Student: Which surface of the target, a HicB-like antitoxin domain protein from Exiguobacterium, does this nanobody cover?

Tutor: It covers a helix bearing both acidic and hydrophobic side chains, a neighbouring strand and nearby loops. The structures are computed, not measured, and every effect we discuss rests on a predicted score for the interface.

Student: Here is the target: MQKFKYYAVITPDLEDGGFLVRFPDLENVYTEGETLLESVKHAEEVLESMLEVMIDYNDEFSPPSPVSEITIAEGESLVAVEVNVTPKGTTGDFRR

And here is the starting binder: QVQLVESGGGLVQAGGSLRLSCAASGRTRSVKIVGWFRQAPGKEREIVGAIFWFNGYAYYADSVRGRVTISRDYAQNTVYLQMNSLKPEDTAVYYCAALKRYGIRALLNPEEVDYWGQGTQVTVSS

This is the structural model for those sequences.
Amino acid sequence: MQKFKYYAVITPDLEDGGFLVRFPDLENVYTEGETLLESVKHAEEVLESMLEVMIDYNDEFSPPSPVSEITIAEGESLVAVEVNVTPKGTTGDFRR
Amino acid sequence: QVQLVESGGGLVQAGGSLRLSCAASGRTRSVKIVGWFRQAPGKEREIVGAIFWFNGYAYYADSVRGRVTISRDYAQNTVYLQMNSLKPEDTAVYYCAALKRYGIRALLNPEEVDYWGQGTQVTVSS
């Protein structure tokens, strides 16, 4: 089991309601939620799932940036997201 | 609350191509991951691949890597399975499956799948 900690940026969706979630260091990892709390839960789930897949595929991905290197716009929230990923990955039959 | 309907199956000659569709209806907003499975006669149902609905990232089983592509049409709530270079060994009923949560490893256990389609038959002749 390996721990990963990335920062997510959560942005209110003023047009459609709810919240959009992105990871500055992981451009292919994003999600959304109806409430702020739901969006944090989804952020944890999507991060864990995408890291599992990328590790199983031996895909490269950026290491987490320190918080001092992350900028957010007015109205956005910055959330630290910590997940645990099994080092050997149970989806080892999947490939790109 | 979510219904999945596969289509596009049929009879095709070896070496040919076929595109399967999985149309989702109902409360589709809750769907996070869509998977494709297949089951040949006398065999266990096996995963073909899966796609994260929101970002389009797709993931494939070793047995089909290089020959299939999974994509989605966000506006039509539809996921496609494009199969190329078909072999008689690809003959199976193909099922679409959906998860309401992230957690791609749930696809390894059929009991963890939230919704199943009815399946579509693909037959590859020599």
């Amino acid at each position: 089991m390996q721990k990963f900690k990335y920062y997510a940026v959560i942005t209110p969706d003023l047009e459609d309601g709810g919240f959009l979630v992105r990871f500055p260091d992981l451009e292919n990892v994003y999600t959304e939620g109806e409430t702020l709390l739901e969006s944090v839960k989804h952020a944890e789930e999507v991060l864990e799932s995408m890291l599992e897949v990328m590790i199983d595929y031996n895909d490269e991905f950026s290491p987490p940036s320190p918080v001092s290197e992350i900028t957010i716009a007015e109205g956005e929230s910055l959330v630290a997201v910590e997940v645990n990923v099994t080092p050997k990955g149970t989806t080892g039959d999947f490939r790109r | 609350q979510v219904q999945l309907v596969e289509s596009g199956g049929g009879l095709v000659q070896a070496g040919g191509s076929l595109r399967l569709s999985c149309a989702a209806s109902g409360r589709t907003r809750s769907v996070k991951i869509v998977g494709w499975f297949r089951q040949a006669p006398g065999k266990e149902r096996e995963i073909v691949g899966a796609i994260f609905w929101f970002n389009g990232y797709a993931y494939y089983a070793d047995s089909v890597r290089g020959r299939v592509t999974i994509s989605r049409d966000y506006a039509q709530n539809t996921v496609y399975l494009q199969m190329n270079s078909l072999k008689p060994e690809d003959t199976a009923v193909y099922y679409c499956a959906a998860l309401k949560r992230y957690g791609i490893r749930a696809l390894l256990n059929p009991e963890e799948v939230d919704y199943w389609g009815q399946g579509t038959q693909v037959t590859v002749s020599s």

Numbering is sequential along each chain, not by an antibody scheme. Each candidate edits the binder and is compared with the best design so far. What does p.Tyr102Glu + p.Leu108Asp do in CDR3?

Tutor: Tyr102 hydrogen-bonds to target Thr31 and packs against Thr31, Glu45 and Val46, while Leu108 rests on target Thr91 and Phe94. The pair is predicted to improve binding and is carried forward. Glu102 keeps those contacts and adds backbone hydrogen bonds to target Glu45 and Ser49; Asp108 has no lasting partner. The added bonds may help, but neither edit can be credited separately.

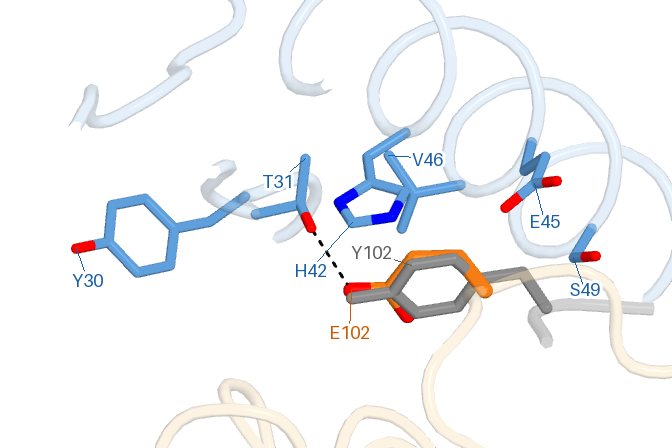
The p.Tyr102Glu edit with target Thr31, Glu45, Val46 and Ser49; in close-ups the old side chain is gray, the new one orange and the target's residues blue. Throughout, dashed lines are the polar contacts of just the one model drawn; the text counts only contacts that most of the models share.

Student: What about p.Tyr57His in CDR2?

Tutor: The binder's Tyr57 lies against target Met50, Val53 and Met54 and hydrogen-bonds to target Asp59. The modelled interaction gets far weaker, and no reliable placement emerges. Histidine is probably too short and polar to cover that hydrophobic patch while reaching the aspartate.

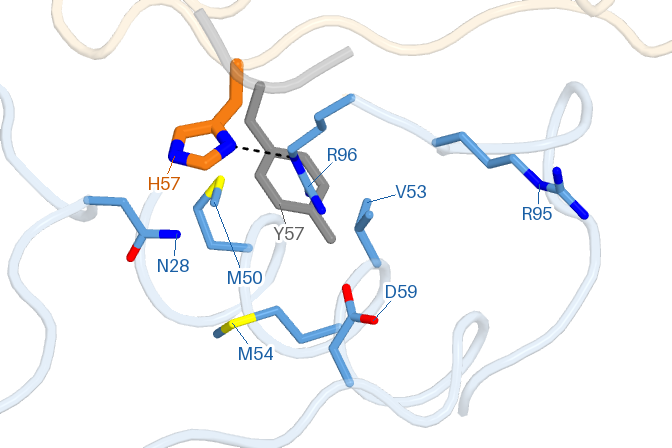
The p.Tyr57His edit with target Met50, Val53, Met54 and Asp59.

Student: And p.Tyr57Lys, replacing the same tyrosine?

Tutor: It comes out far behind in the prediction. Lysine forms a salt bridge with target Asp59 and still touches Met50, but loses Val53 and Met54. A charge pair apparently cannot replace the broad ring, so tyrosine stays.

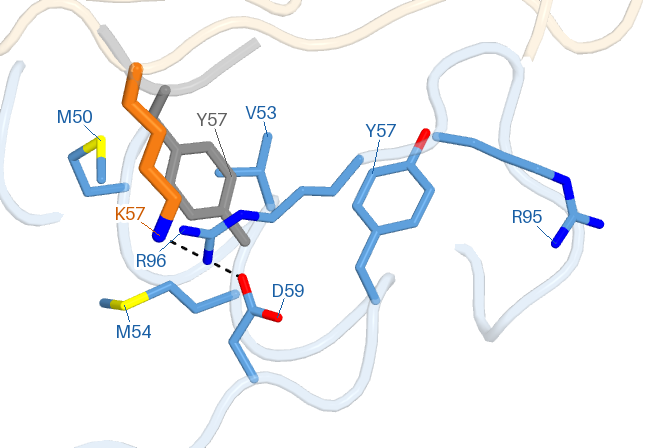
The p.Tyr57Lys edit with target Met50, Val53, Met54 and Asp59.

Student: What happens with p.Ile104Ala in CDR3?

Tutor: Ile104 packs against target Ser49 and hydrogen-bonds to it through its backbone. The predicted effect is negative. Alanine keeps the bond but not the packing, and the binder shifts, losing links from CDR1 to target Asp16, Gly17 and Glu32. Bulk here may help hold the binder in position.

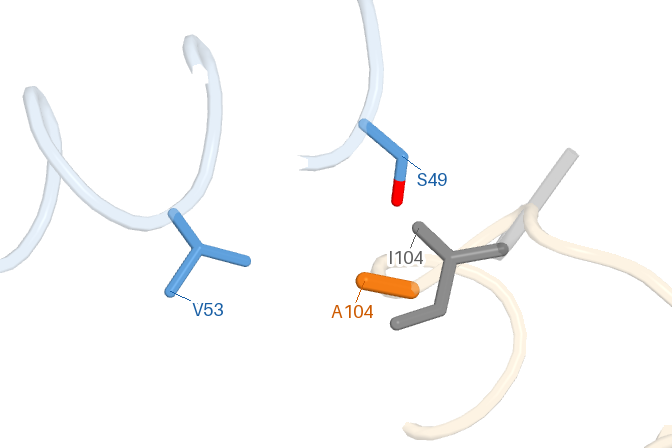
The p.Ile104Ala edit with target Ser49 and Val53.

Student: How does p.Phe52Leu + p.Phe54Tyr fare in CDR2?

Tutor: Phe52 sits on target Ser49 and Met50, and Phe54 on target Tyr30 and Glu32. This candidate is far inferior by the score, with no dependable binding geometry. Losing the ring at 52 or adding a hydroxyl at 54 could disturb the fit; the pair cannot tell us which.

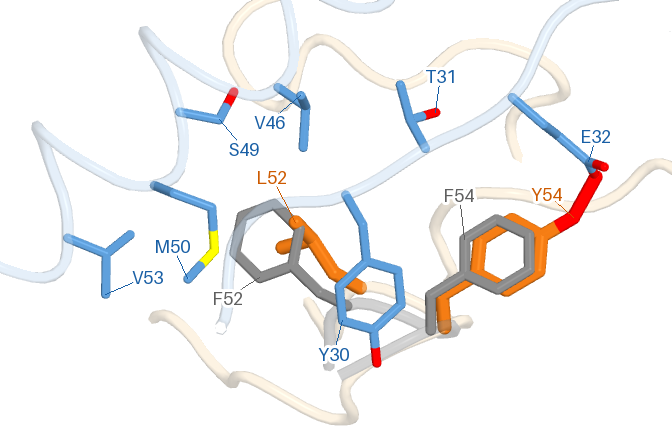
The p.Phe52Leu + p.Phe54Tyr edits with target Tyr30, Glu32, Ser49 and Met50.

Student: And p.Lys32Arg + p.Phe52Ile?

Tutor: The binder's Lys32, in CDR1, forms a salt bridge with target Glu32, while Phe52 covers target Ser49 and Met50. Together the edits are predicted to impair binding severely. Arginine keeps the bridge, but Ile52 touches only Met50, and binder Arg29 loses its bond to target Asp16. Reduced packing at 52 is a plausible cause, though two things change at once.

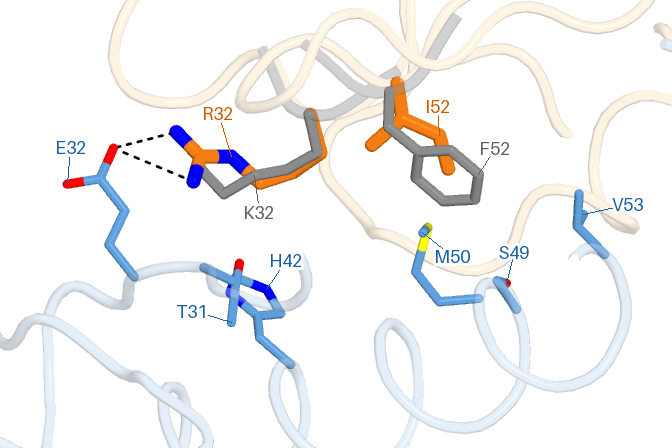
The p.Lys32Arg + p.Phe52Ile edits with target Glu32, Ser49 and Met50.

Student: What does p.Glu102Met + p.Arg105His do in CDR3?

Tutor: Glu102 has its hydrogen bonds to target Thr31, Glu45 and Ser49, and Arg105 pairs with target Glu52 while lying near the like-charged Lys88. The modelled interaction gets weaker. Met102 still packs on the helix but loses the bonds to Thr31 and Glu45, His105 makes no stable contact, and the binder shifts. Either loss of polar contacts could be responsible.

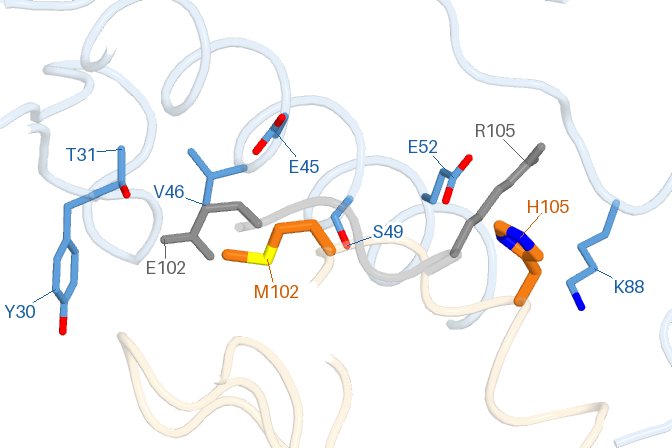
The p.Glu102Met + p.Arg105His edits with target Thr31, Glu45, Ser49, Glu52 and Lys88.

Student: What about p.Phe52Ile alone, replacing the ring on target Ser49 and Met50?

Tutor: The predicted effect is strongly negative, and the binder finds no convincing position. This edit is thus enough for a large loss without p.Lys32Arg. A flat ring probably covers this part of the helix better than a short, branched chain.

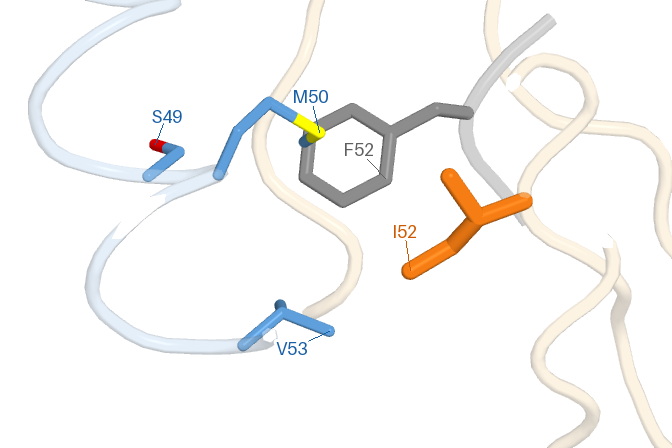
The p.Phe52Ile edit with target Ser49, Met50 and Val53.

Student: And p.Ile104Leu, where isoleucine packs and bonds with target Ser49?

Tutor: This one comes out ahead in the prediction and becomes the best design so far. Leucine keeps the backbone bond without the packing on Ser49, and framework Arg65 gains contact with target Tyr57. The local contacts do not explain the gain; perhaps keeping the bulk but moving the branch lets the loop settle better.

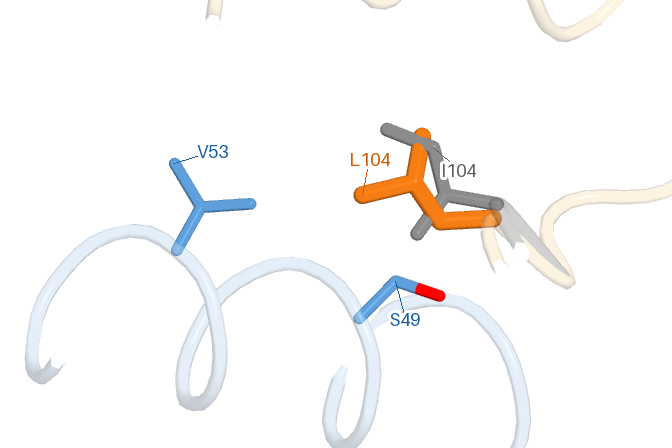
The p.Ile104Leu edit with target Ser49 and Val53.

Student: What does p.Tyr59Phe do in CDR2?

Tutor: The binder's Tyr59 packs against target Val53 and Tyr57. The candidate is about level by the score and is not kept. Phenylalanine retains both contacts and adds target Phe94, while binder Leu104 and Arg105 lose their polar links to target Ser49 and Glu52. The ring seems to matter more than its hydroxyl.

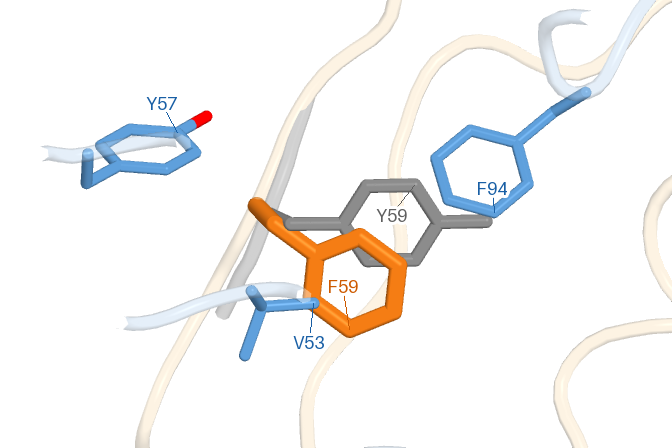
The p.Tyr59Phe edit with target Val53, Tyr57 and Phe94.

Student: How about p.Phe54Leu?

Tutor: Phe54 now packs against target Tyr30 and Thr31, with a backbone hydrogen bond to Tyr30. The modelled interaction gets much stronger, and the edit is carried forward. Leucine preserves these contacts, and salt bridges appear from binder Arg27 to target Glu34 and from binder Arg65 to target Asp56. A smaller side chain against the strand may let the whole binder seat better.

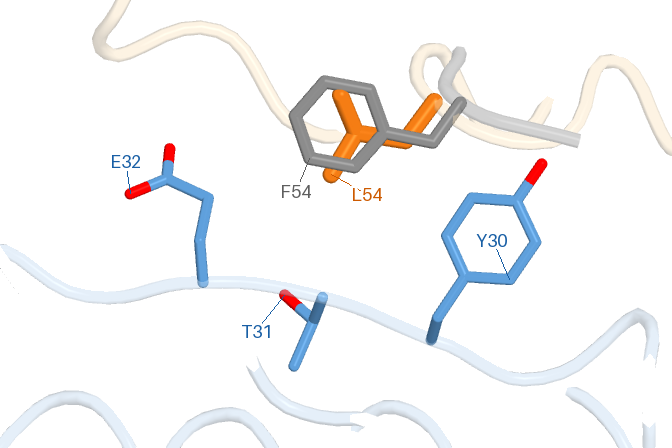
The p.Phe54Leu edit with target Tyr30, Thr31 and Glu32.

Student: And p.Gly103Arg in CDR3?

Tutor: Gly103 only grazes target Glu45 and Ser49. Predicted binding is essentially unchanged, so glycine stays. Arg103 packs against Glu45, and binder Arg101 gains a salt bridge to that glutamate. There seems to be room here, but little reward for filling it.

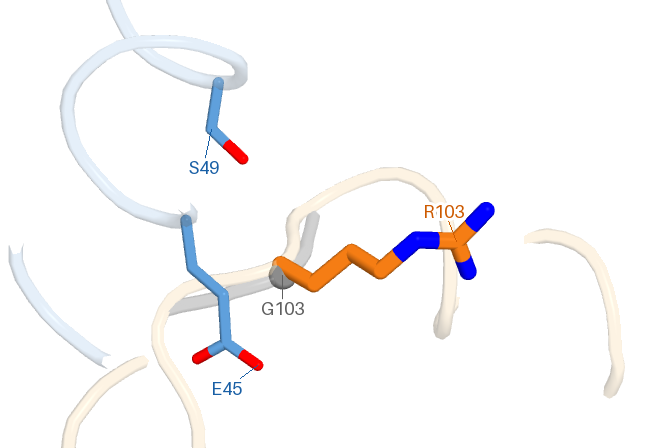
The p.Gly103Arg edit with target Glu45 and Ser49.

Student: What happens with p.Glu102Leu?

Tutor: Glu102 spans strand and helix, bonding to target Thr31, Glu45 and Ser49 and touching Val46. The edit is predicted to impair binding greatly, leaving no trustworthy pose. Tyrosine and glutamate can both hydrogen-bond to Thr31, whereas leucine cannot and methionine does not, which suggests that this position needs a polar tip.

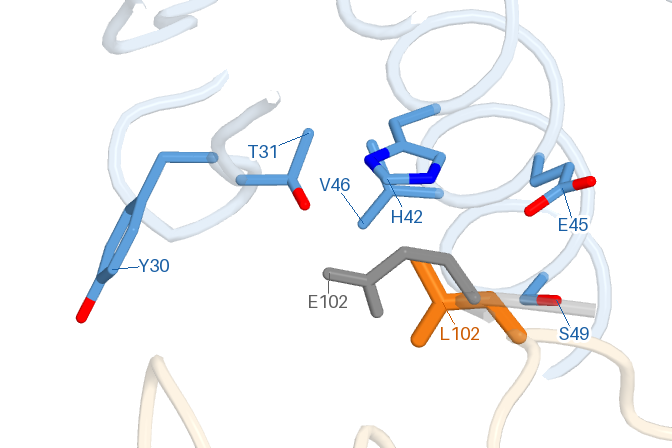
The p.Glu102Leu edit with target Thr31, Glu45, Val46 and Ser49.

Student: What about p.Arg29Phe + p.Gly103Leu?

Tutor: Arg29, in CDR1, hydrogen-bonds to the backbone of target Asp16 and Gly17, while Gly103 brushes the helix. The predicted effect is roughly neutral, and neither edit is kept. Phe29 just skims target Glu32 and Glu34, while Leu103 and binder Arg101 engage target Glu45. Either the Arg29 bonds are dispensable or the gains offset their loss.

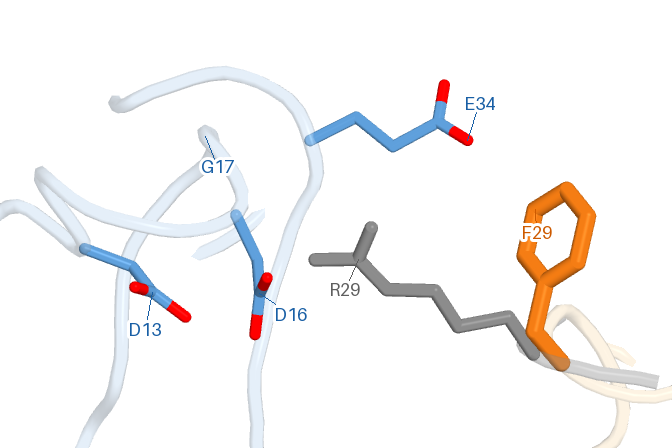
The p.Arg29Phe edit with target Asp13, Asp16, Gly17 and Glu34.

Student: And p.Leu54Tyr, at the leucine lying on target Tyr30 and Thr31?

Tutor: It is inferior by the score. Tyrosine keeps the packing and backbone bond with Tyr30 but loses Thr31, and binder Arg65 no longer pairs with target Asp56. Both aromatic residues trail leucine, consistent with a site that prefers something compact.

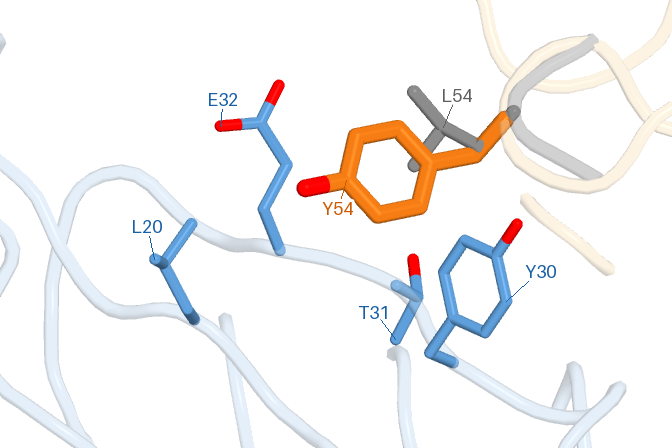
The p.Leu54Tyr edit with target Tyr30, Thr31 and Glu32.

Student: What does p.Gly103Gln do, given glycine's faint contact with the helix?

Tutor: The modelled interaction stays about as strong, and the edit is set aside. Glutamine packs against target Glu45, while binder Arg27 loses its bridge to target Glu34. Again, extra contact at 103 appears to bring no net benefit.

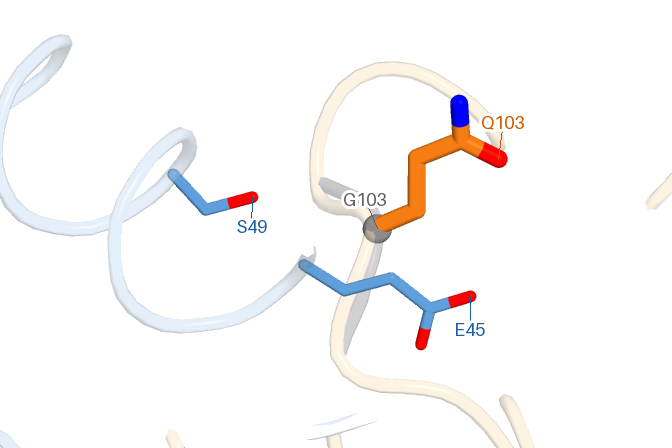
The p.Gly103Gln edit with target Glu45 and Ser49.

Student: How does p.Arg101Tyr fare in CDR3?

Tutor: Arg101 makes only glancing contact with target His42 and Glu45. The candidate comes out far behind in the prediction. Tyrosine packs against Glu45, and the bridge from binder Arg27 to target Glu34 disappears, but the contacts hardly explain so large a drop. Arginine may supply attraction to the acidic surface or support the loop's shape.

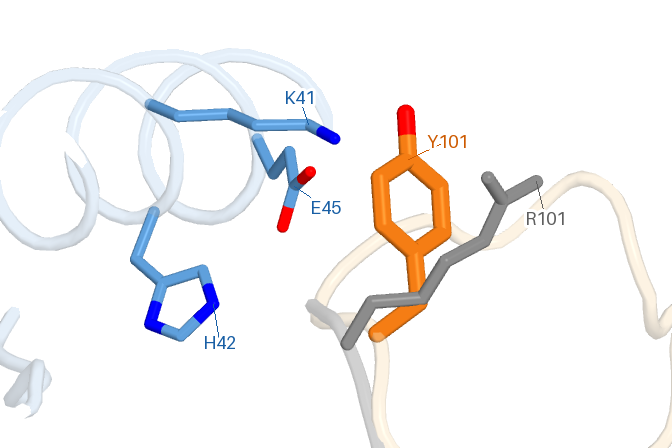
The p.Arg101Tyr edit with target Lys41, His42 and Glu45.

Student: And p.Asn55Phe in CDR2?

Tutor: Asn55 hydrogen-bonds to the backbone of target Asn28 and packs against Tyr30. The edit is predicted to impair binding. Phenylalanine reaches target Asn28, Val29, Tyr30, Val46 and Met50, but the hydrogen bond goes, as do the salt bridges to target Glu34 and Asp56. The wider packing probably fails to repay those polar losses.

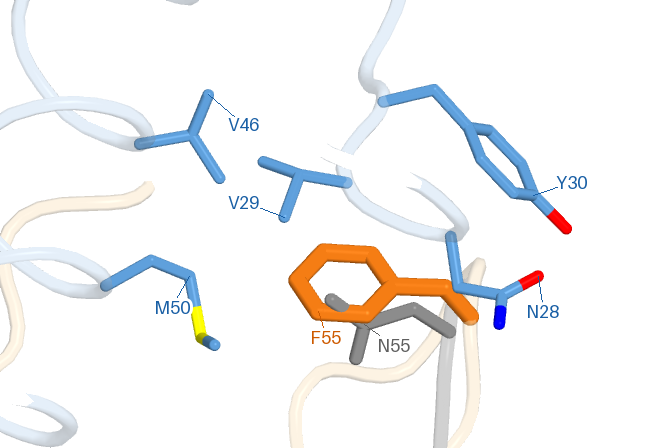
The p.Asn55Phe edit with target Asn28, Val29, Tyr30, Val46 and Met50.

Student: Which design is best overall?

Tutor: The one carrying p.Phe54Leu + p.Tyr102Glu + p.Ile104Leu + p.Leu108Asp. It is far superior to the start by the score, and its interface is confidently modelled, though real binding remains unknown.

Its sequence is: QVQLVESGGGLVQAGGSLRLSCAASGRTRSVKIVGWFRQAPGKEREIVGAIFWLNGYAYYADSVRGRVTISRDYAQNTVYLQMNSLKPEDTAVYYCAALKREGLRALDNPEEVDYWGQGTQVTVSS

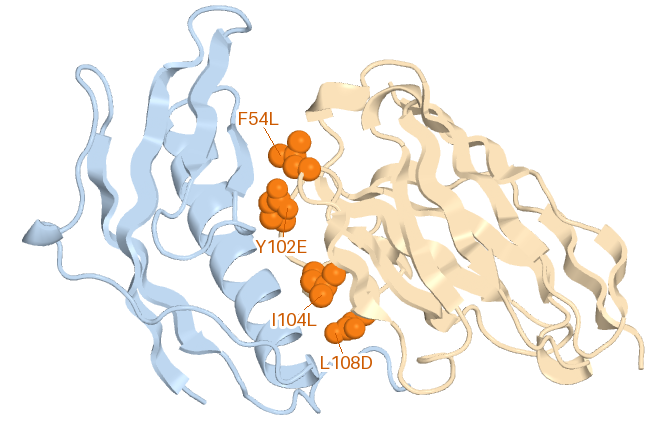
The whole final complex, with the target pale blue, the binder pale orange and the side chains that differ from the start as orange spheres.

Student: So what does this target want from a binder?

Tutor: On the helix, the predictions favor aromatic cover: binder Phe52 over target Ser49 and Met50, binder Tyr57 over Met50 and Val53 with a bond to Asp59, and tyrosine or phenylalanine at 59. By the strand, they favor a compact leucine at binder position 54 and a hydrogen-bonding asparagine at 55. In CDR3, they favor arginine at 101, a polar group such as glutamate at 102 reaching target Thr31, and leucine at 104, while 103 is tolerant. Basic binder residues pair with target Glu32, Glu34 and Asp56 around the edge. The predictions argue against replacing the rings at 52 and 57, shrinking 104 to alanine, putting rings at 54, 55 or 101, and trading hydrogen bonds at 55 or 102 for hydrophobic bulk.